The binder covers a patch of the target built from a helix, a neighboring strand and two loops. The helix offers glycines and a proline where a side chain can lie close, along with several arginines that invite acidic partners. The strand adds greasy side chains, and one of the loops brings a lysine. The target is 6,7-dimethyl-8-ribityllumazine synthase from Candidatus Falkowbacteria, an enzyme of riboflavin biosynthesis. Everything below, structures and outcomes alike, was computed from predicted interfaces; nothing has been measured in the laboratory.

Target sequence: MKSNKKIKIAIVAANFYPGITGRLISGARTVLRTAGVLEKNITVQLVPGCFELPLACQKMAQRKTCDALIALGCAIRGETDHYTYIAQGMTHGIMDVMLKYDKPIGFGVILVDSRKLALARSGAKINYGAGAAQAALAILHNKE

Starting binder sequence: NEEKEKYKKAMEILDKSFAEVSRALAKIMNSKKASKESKKQAEKLYLKAADAAAEIMDILEELIES

Computed backbone of the complex, before any changes:
């Protein structure tokens, strides 16, 4: 099995809900550390919101020193449909970056209707950040 | 019950407090004027605070659900 000590991961996190984002980052880093990824090889980039995730991911993905990415964030539906357009555009943009640069991007963005649901997806039982890290590592190892 | 409400209030206070701290640290992490050393230290402190807050929130959630 290939050692994870040389793998370089970029975590790109939207910080609009800092408490939720912090929990997602912590969950992702726990998975990476347990899998043997060295802390010095994990970088964290904070952006204001989910709309900024695709460009920030692209900037990291084009670097030779980035093997995979983890995109984290949270959007909670408000009174307008603006949420839906941001969520769709962000998701498509991240997918485009992953395919353009042929690099895994674990998707750990919580898209829910309430804060209670966001907390449930960033906790000890279910953590979208942890799941995103697991997905990124799984795809990276499947590249043979 | 009253104990569960106290734990919920503690989670809200922690979340608000971490939000303020994280905003301050993020400004340093993203600063064009801060030295590389200051940005690295701010990132390190942010990650330590995020880990601690996450662990405390996990415990409080468990107590609320018990």
């Amino acid at each position: 099995m290939k050692s994870n000590k040389k793998i370089k991961i970029a975590i790109v996190a939207a910080n609009f809900y800092p408490g939720i984002t912090g929990r997602l980052i912590s969950g992702a880093r726990t998975v990476l550390r347990t899998a043997g990824v060295l802390e010095k090889n994990i970088t964290v980039q904070l952006v204001p919101g989910c709309f900024e995730l695709p460009l920030a991911c692209q900037k990291m993905a084009q670097r030779k020193t980035c093997d995979a990415l983890i995109a984290l964030g949270c959007a909670i539906r408000g009174e307008t449909d603006h949420y839906t357009y941001i969520a769709q555009g962000m998701t498509h943009g991240i997918m485009d970056v992953m395919l353009k640069y042929d690099k895994p991007i674990g998707f750990g963005v919580i898209l829910v209707d309430s804060r209670k649901l966001a907390l449930a997806r960033s906790g000890a039982k279910i953590n979208y950040g942890a799941g995103a890290a697991q997905a990124a590592l799984a795809i990276l190892h499947n590249k043979e | 019950n009253e104990e569960k409400e106290k734990y919920k209030k503690a989670m809200e206070i922690l979340d608000k407090s971490f939000a303020e701290v994280s905003r301050a640290l993020a400004k340093i992490m993203n600063s064009k004027k801060a030295s590389k050393e200051s940005k690295k230290q701010a990132e390190k402190l942010y990650l330590k605070a995020a880990d601690a807050a996450a662990e405390i929130m996990d415990i409080l959630e468990e107590l609320i659900e018990s």

The binder is a 66-residue minibinder with two helices joined by a loop. In the starting model, F18 and A19 on its helix 1 lay against target P18 and its glycine neighbors, while M29 met target L46. On helix 2, Y46 and L47 covered target I25, R29, V44 and L46, and A50 sat on target G22. The same helix carried a row of acids: D51 paired with target R29, D58 and E61 with target R23, and E65 with target K125. Each candidate below changed the running best at one or two positions.

### Candidate 1: E43K

The mutation E43K, near the start of helix 2, gave a candidate that ranked better than the starting design, and it became the running best. The original glutamate had only grazed target V44. The new lysine rested against V44, and its side chain hydrogen bonded to the backbone of target I42. Elsewhere, binder S22 gained a hydrogen bond to target N15, while L47 lost its contact with V44. A likely reason for the gain is that lysine's long, flexible chain could cover a greasy residue and still place a polar end on the backbone.

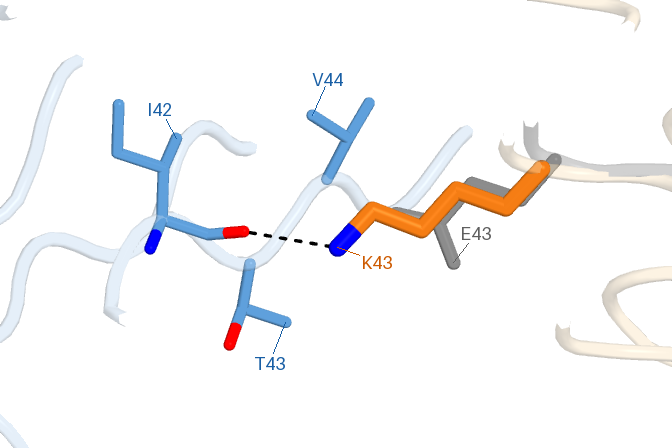
Close-up of E43K with target residues I42, T43 and V44; the old side chain is gray, the new one orange and the target's residues blue. In every panel, a dashed line is a polar contact in that particular model; the description keeps to bonds found in a majority of the models.

### Candidate 2: V21I

Next came V21I, on helix 1. The model ranked it level with the running best, which therefore stayed in place. Neither valine nor isoleucine kept a steady contact with the target. L47 did touch target V44 again, but that brought no visible benefit. The swap added a single carbon to a greasy side chain away from the interface, so a flat result is unsurprising.

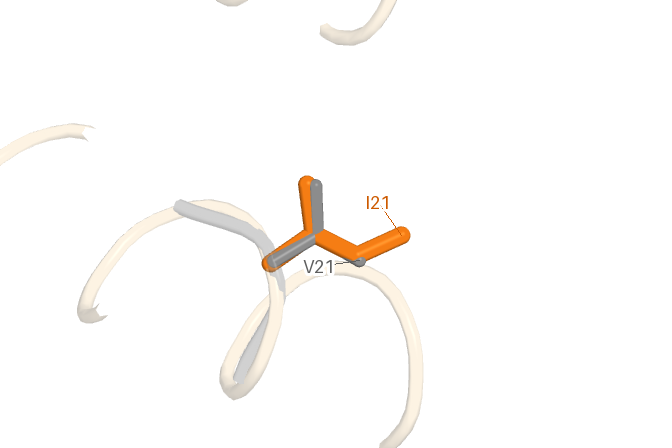
Close-up of V21I, where no target residue is close enough to be drawn.

### Candidate 3: D51S

D51S replaced an acid in the middle of helix 2. This candidate scored far below the running best and was set aside. In the running best, D51 hydrogen bonded to target S26 and formed a salt bridge with target R29. With serine there, the model no longer settled on a trustworthy placement of the binder, so the new contacts cannot be read. The inference is about charge: serine is polar but neutral, and cannot form a salt bridge with an arginine.

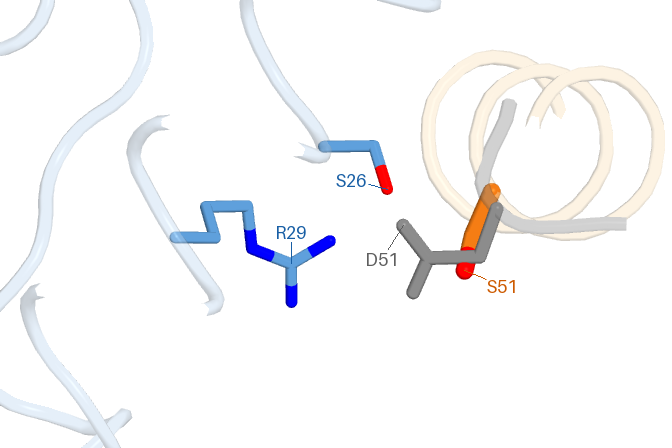
Close-up of D51S with target residues S26 and R29.

### Candidate 4: K43F

K43F returned to the position changed in the first candidate, putting an aromatic ring where the lysine had been. It was much less likely to bind, by the model, and the running best kept its lysine. That lysine had combined a hydrogen bond to the backbone of target I42 with packing on target V44. Phenylalanine could in principle supply the greasy half of that but not the polar half, which may be why it did so badly. The predicted complex was too uncertain to show where the ring would go.

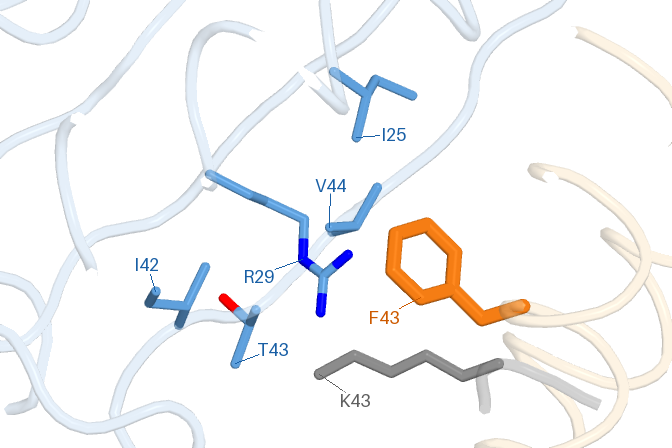
Close-up of K43F with target residues I25, R29, I42, T43 and V44.

### Candidate 5: A26V + S38A

Two mutations arrived together: A26V on helix 1 and S38A near the start of helix 2. The pair ranked better than the running best and replaced it. V26 made only light contact with target N15 and L46, where A26 had brushed L46 alone, and position 38 had no steady contact before or after. Around them, the K43 hydrogen bond moved from the backbone of target I42 to that of V44, and L47 packed on V44 while K43 no longer did. These shifts are modest and do not clearly explain the gain. Nor can it be assigned to either mutation, since neither was tried alone.

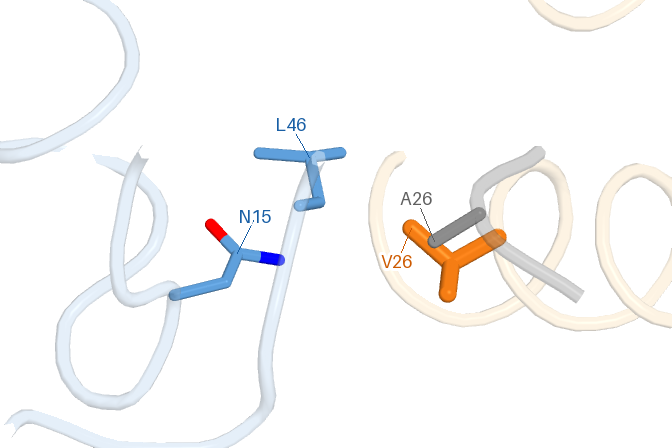
Close-up of A26V with target residues N15 and L46.

### Candidate 6: A53F

A53F put a large aromatic side chain on helix 2 in place of a small one. Its predicted affinity was higher than that of the running best, and it was carried forward. A53 had made no steady contact with the target. F53 lay against target G19 and R23, and binder F18 was again in contact with target G22. The probable reason is size: the ring filled space that alanine had left empty, beside a glycine that has no side chain to get in the way.

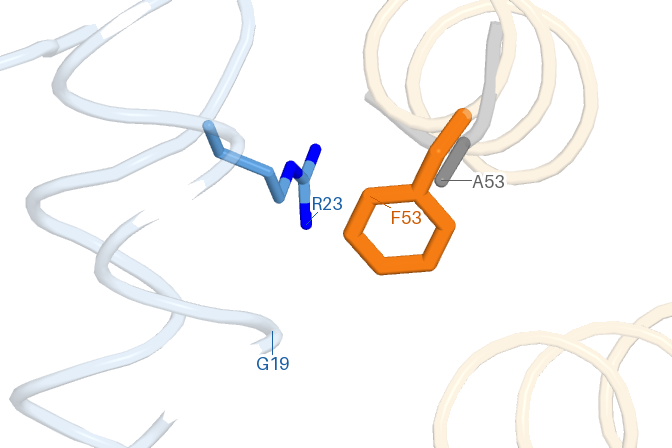
Close-up of A53F with target residues G19 and R23.

### Candidate 7: S31D

S31D added a negative charge in the loop between the helices. It made no real difference to the ranking, and the running best was unchanged. Neither serine nor aspartate held a steady contact with the target. With nothing nearby to pair with, the added charge had little to act on.

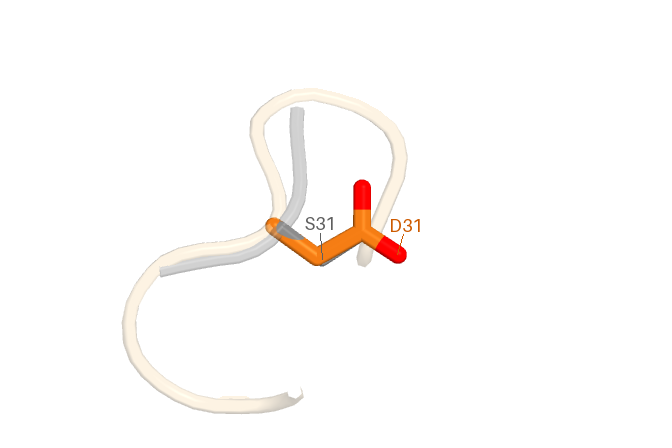
Close-up of S31D, where no target residue is close enough to be drawn.

### Candidate 8: L47I

At position 47 on helix 2, L47I exchanged one greasy side chain for another of the same size. The model scored it about even with the running best, which was kept. Leucine had packed on target R29 and V44, and isoleucine did the same. E61 also gained a hydrogen bond to the backbone of target A124, without any clear effect on the ranking. Similar bulk and similar greasiness probably account for the similar result.

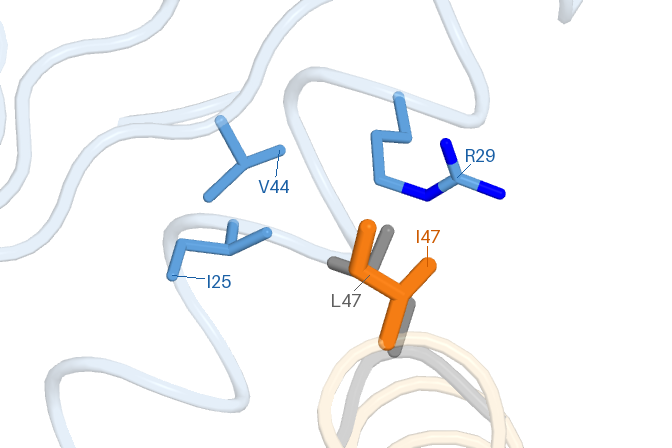
Close-up of L47I with target residues I25, R29 and V44.

### Candidate 9: L47W

L47W tested a much larger side chain at the same position. It ranked far worse than the running best and was dropped. Yet the tryptophan touched more of the target than leucine had, reaching I25 and I42 as well as R29 and V44. Meanwhile, K43 lost its hydrogen bond to the backbone of V44, and A50 lost its packing on target G22. Tryptophan was probably too bulky for this spot, gaining contacts of its own while disturbing those of its neighbors.

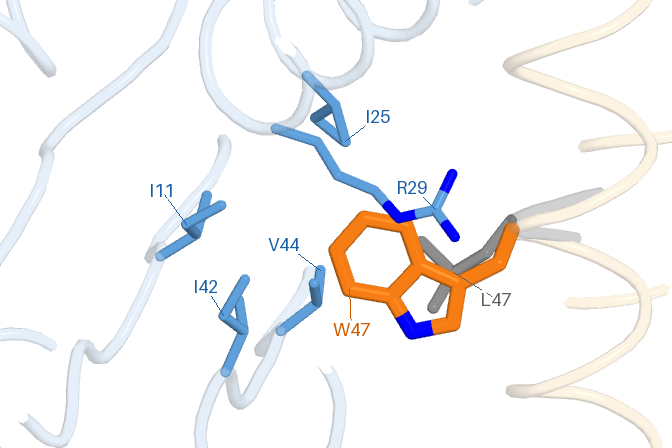
Close-up of L47W with target residues I11, I25, R29, I42 and V44.

### Candidate 10: E65S

E65S removed an acid near the end of helix 2. Binding was predicted to be much the same, so the running best stood. E65 had formed a salt bridge with target K125, and S65 had no steady contact at all. The model therefore put little value on this charge pair, perhaps because it lies close to the end of the helix, where side chains are often mobile.

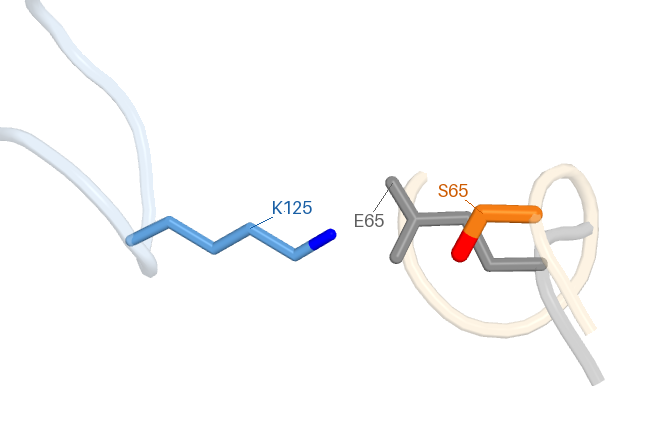
Close-up of E65S with target residue K125.

### Candidate 11: Y46D

Y46D replaced a tyrosine on helix 2 with a small, charged residue. The mutation was expected to hurt binding badly, and it was not kept. Y46 had packed on target I25 and L46, two greasy side chains. Aspartate offers neither the ring nor the greasy surface, and its charge is poorly suited to such neighbors. The model gave no dependable arrangement for the new complex, so this reading rests on what was removed.

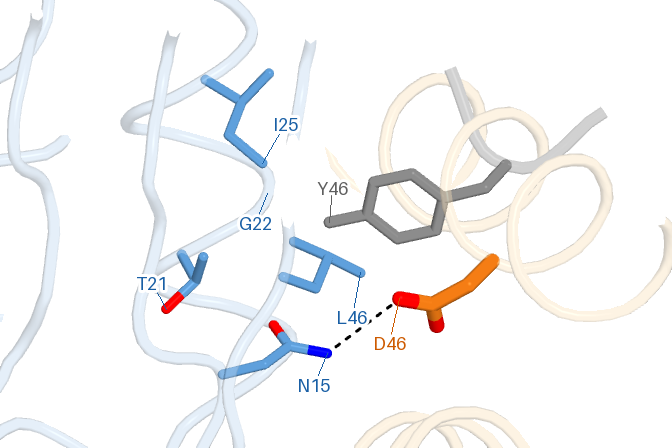
Close-up of Y46D with target residues N15, T21, G22, I25 and L46.

### Candidate 12: Y46H + E61D

Position 46 changed again in Y46H, this time alongside E61D further down helix 2. The pair ranked worse than the running best, though the drop was not as large as with Y46D, and it was not carried forward. H46 still packed on target L46 but no longer on I25. D61 kept the salt bridge that E61 had made with target R23. F18 and A50 both lost contact with target G22, while S22 picked up packing on target P18. The smaller ring at position 46 is a plausible cause, but the two mutations were not separated.

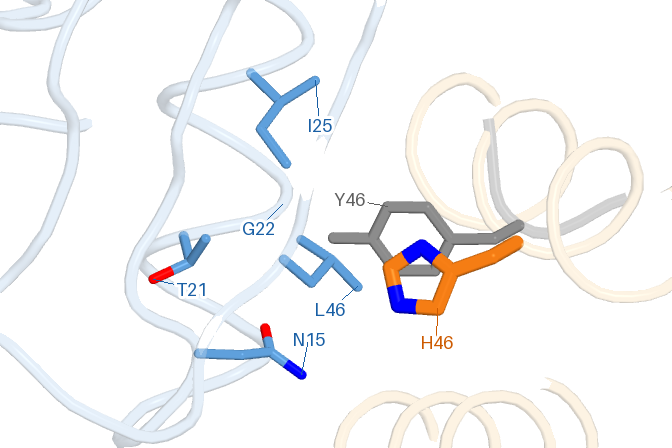
Close-up of Y46H with target residues N15, T21, G22, I25 and L46.

### Candidate 13: A50V + E65R

A50V, in the middle of helix 2, was combined with E65R near its end. Together they left the ranking about where it was, and the running best remained. V50 packed on target G22, as A50 had, and also on I25 and S26. R65 lost the salt bridge to target K125, as expected when two positive charges face each other. E61 gained a hydrogen bond to the backbone of target A124, but F18 lost G22, M29 lost L46, and D51 lost its hydrogen bond to S26. Gains and losses may simply have balanced, and the pair does not show what either mutation did alone.

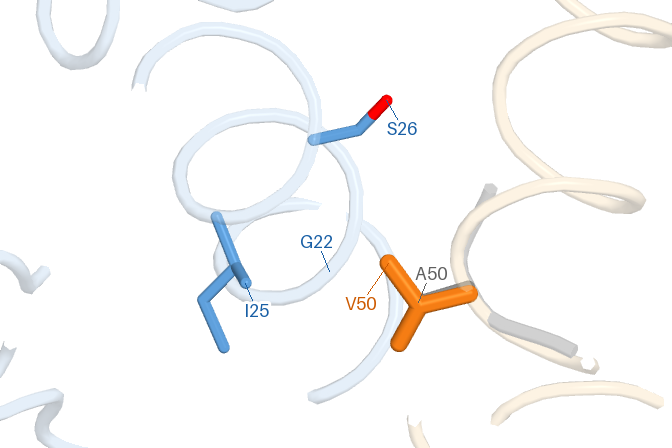
Close-up of A50V with target residues G22, I25 and S26.

### Candidate 14: E65D

E65D shortened the acid at position 65 and kept its charge. The predicted outcome barely moved, and the running best was retained. D65 formed the same salt bridge with target K125 that E65 had. Because the charge was preserved, little change would be expected, and E65S had already ranked level without any salt bridge here.

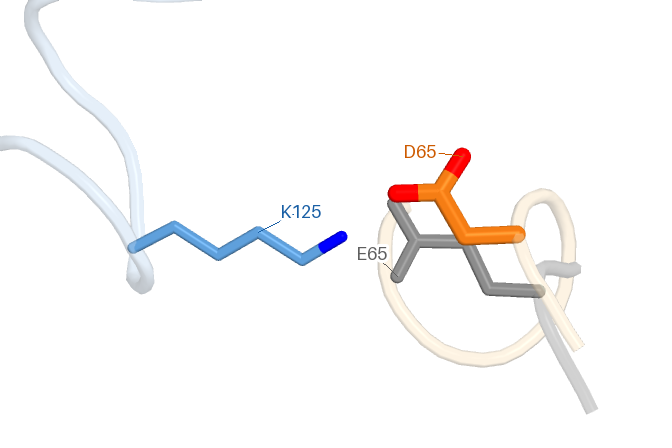
Close-up of E65D with target residue K125.

### Candidate 15: L47A

L47A cut the side chain at position 47 down to a single carbon. It scored on a par with the running best, which was not replaced. A47 still touched target R29 but lost V44, and K43 lost its hydrogen bond to the V44 backbone. In exchange, D51 gained a salt bridge with target R33. That new charge pair may have offset the lost packing. The result also suggests that losing the K43 hydrogen bond was not enough, by itself, to explain the large drop with L47W.

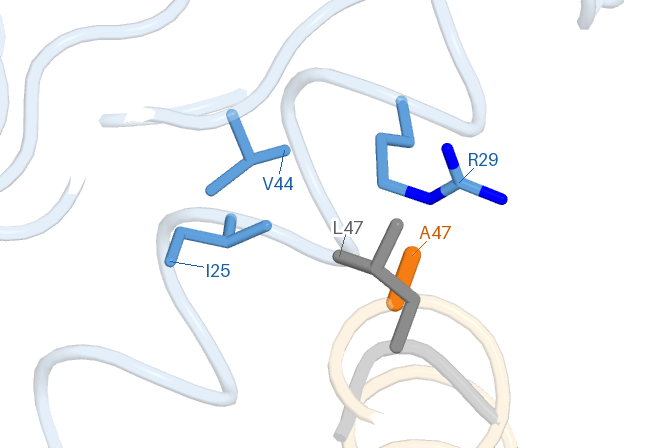
Close-up of L47A with target residues I25, R29 and V44.

### Candidate 16: A54L + E61L

The last candidate paired A54L with E61L, both on helix 2. It was far less likely to bind, by the model, and the running best stayed as it was. L54 packed on target R23, as A54 had, and added G123. L61 only grazed target A124 and K125, and the salt bridge from E61 to target R23 was gone. F53 lost G19, M57 lost R23, and S22 lost its hydrogen bond to N15, although K43 packed on V44. A greasy leucine cannot replace an acid beside an arginine, which may be part of the reason, but the added bulk at position 54 could matter as much.

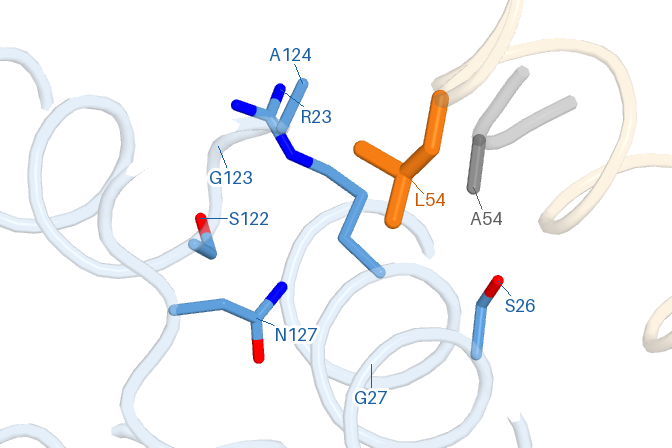
Close-up of A54L with target residues R23, S26, G27, S122, G123, A124 and N127.

### The final design

The overall best was the design from candidate 6, which carried E43K, A26V, S38A and A53F. It ranked far better than the starting design, and its predicted interface was a confident one.

Final binder sequence: NEEKEKYKKAMEILDKSFAEVSRALVKIMNSKKASKEAKKQAKKLYLKAADAFAEIMDILEELIES

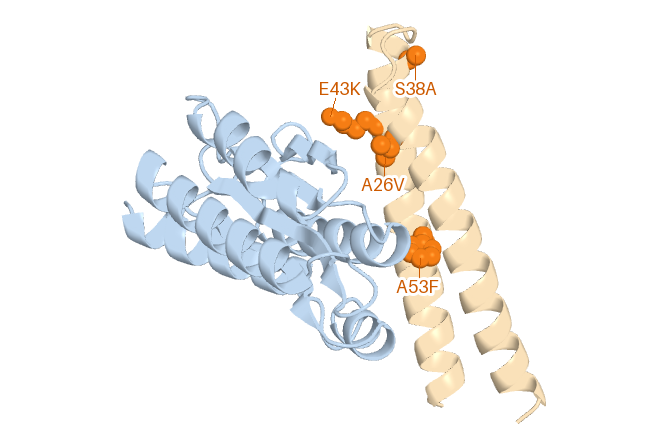
The whole final complex, with the target in pale blue, the binder in pale orange and the side chains that differ from the start shown as orange spheres.

### What this target wants from a binder

The predictions favor a helix that sets greasy and acidic side chains against the target's own helix and strand. At position 46, they favor tyrosine against target I25 and L46. Aspartate there was strongly disfavored, and histidine ranked worse in a pair that leaves its share uncertain. At position 51, they favor an acid facing target R29, since neutral serine cost a great deal.

Position 43 suits a long side chain that is greasy along its length and polar at its tip: lysine improved on glutamate, and phenylalanine did badly. Position 53 rewarded a large aromatic ring over target G19 and R23. Position 47 tolerated leucine, isoleucine and even alanine, so its exact shape seems to matter little as long as tryptophan's bulk is avoided.

Some contacts counted for less than they appeared to. The salt bridge from position 65 to target K125 could be lost without a clear penalty. An acid at position 61, facing target R23, looks sensible, but its value was never isolated. The same caution applies to added bulk at positions 50 and 54, and to the gain from A26V with S38A. For a new binder, the predictions favor keeping the tyrosine and the central acid, filling the space over the glycine with an aromatic ring, and judging a larger side chain by what it does to its neighbors as well as by the contacts it adds.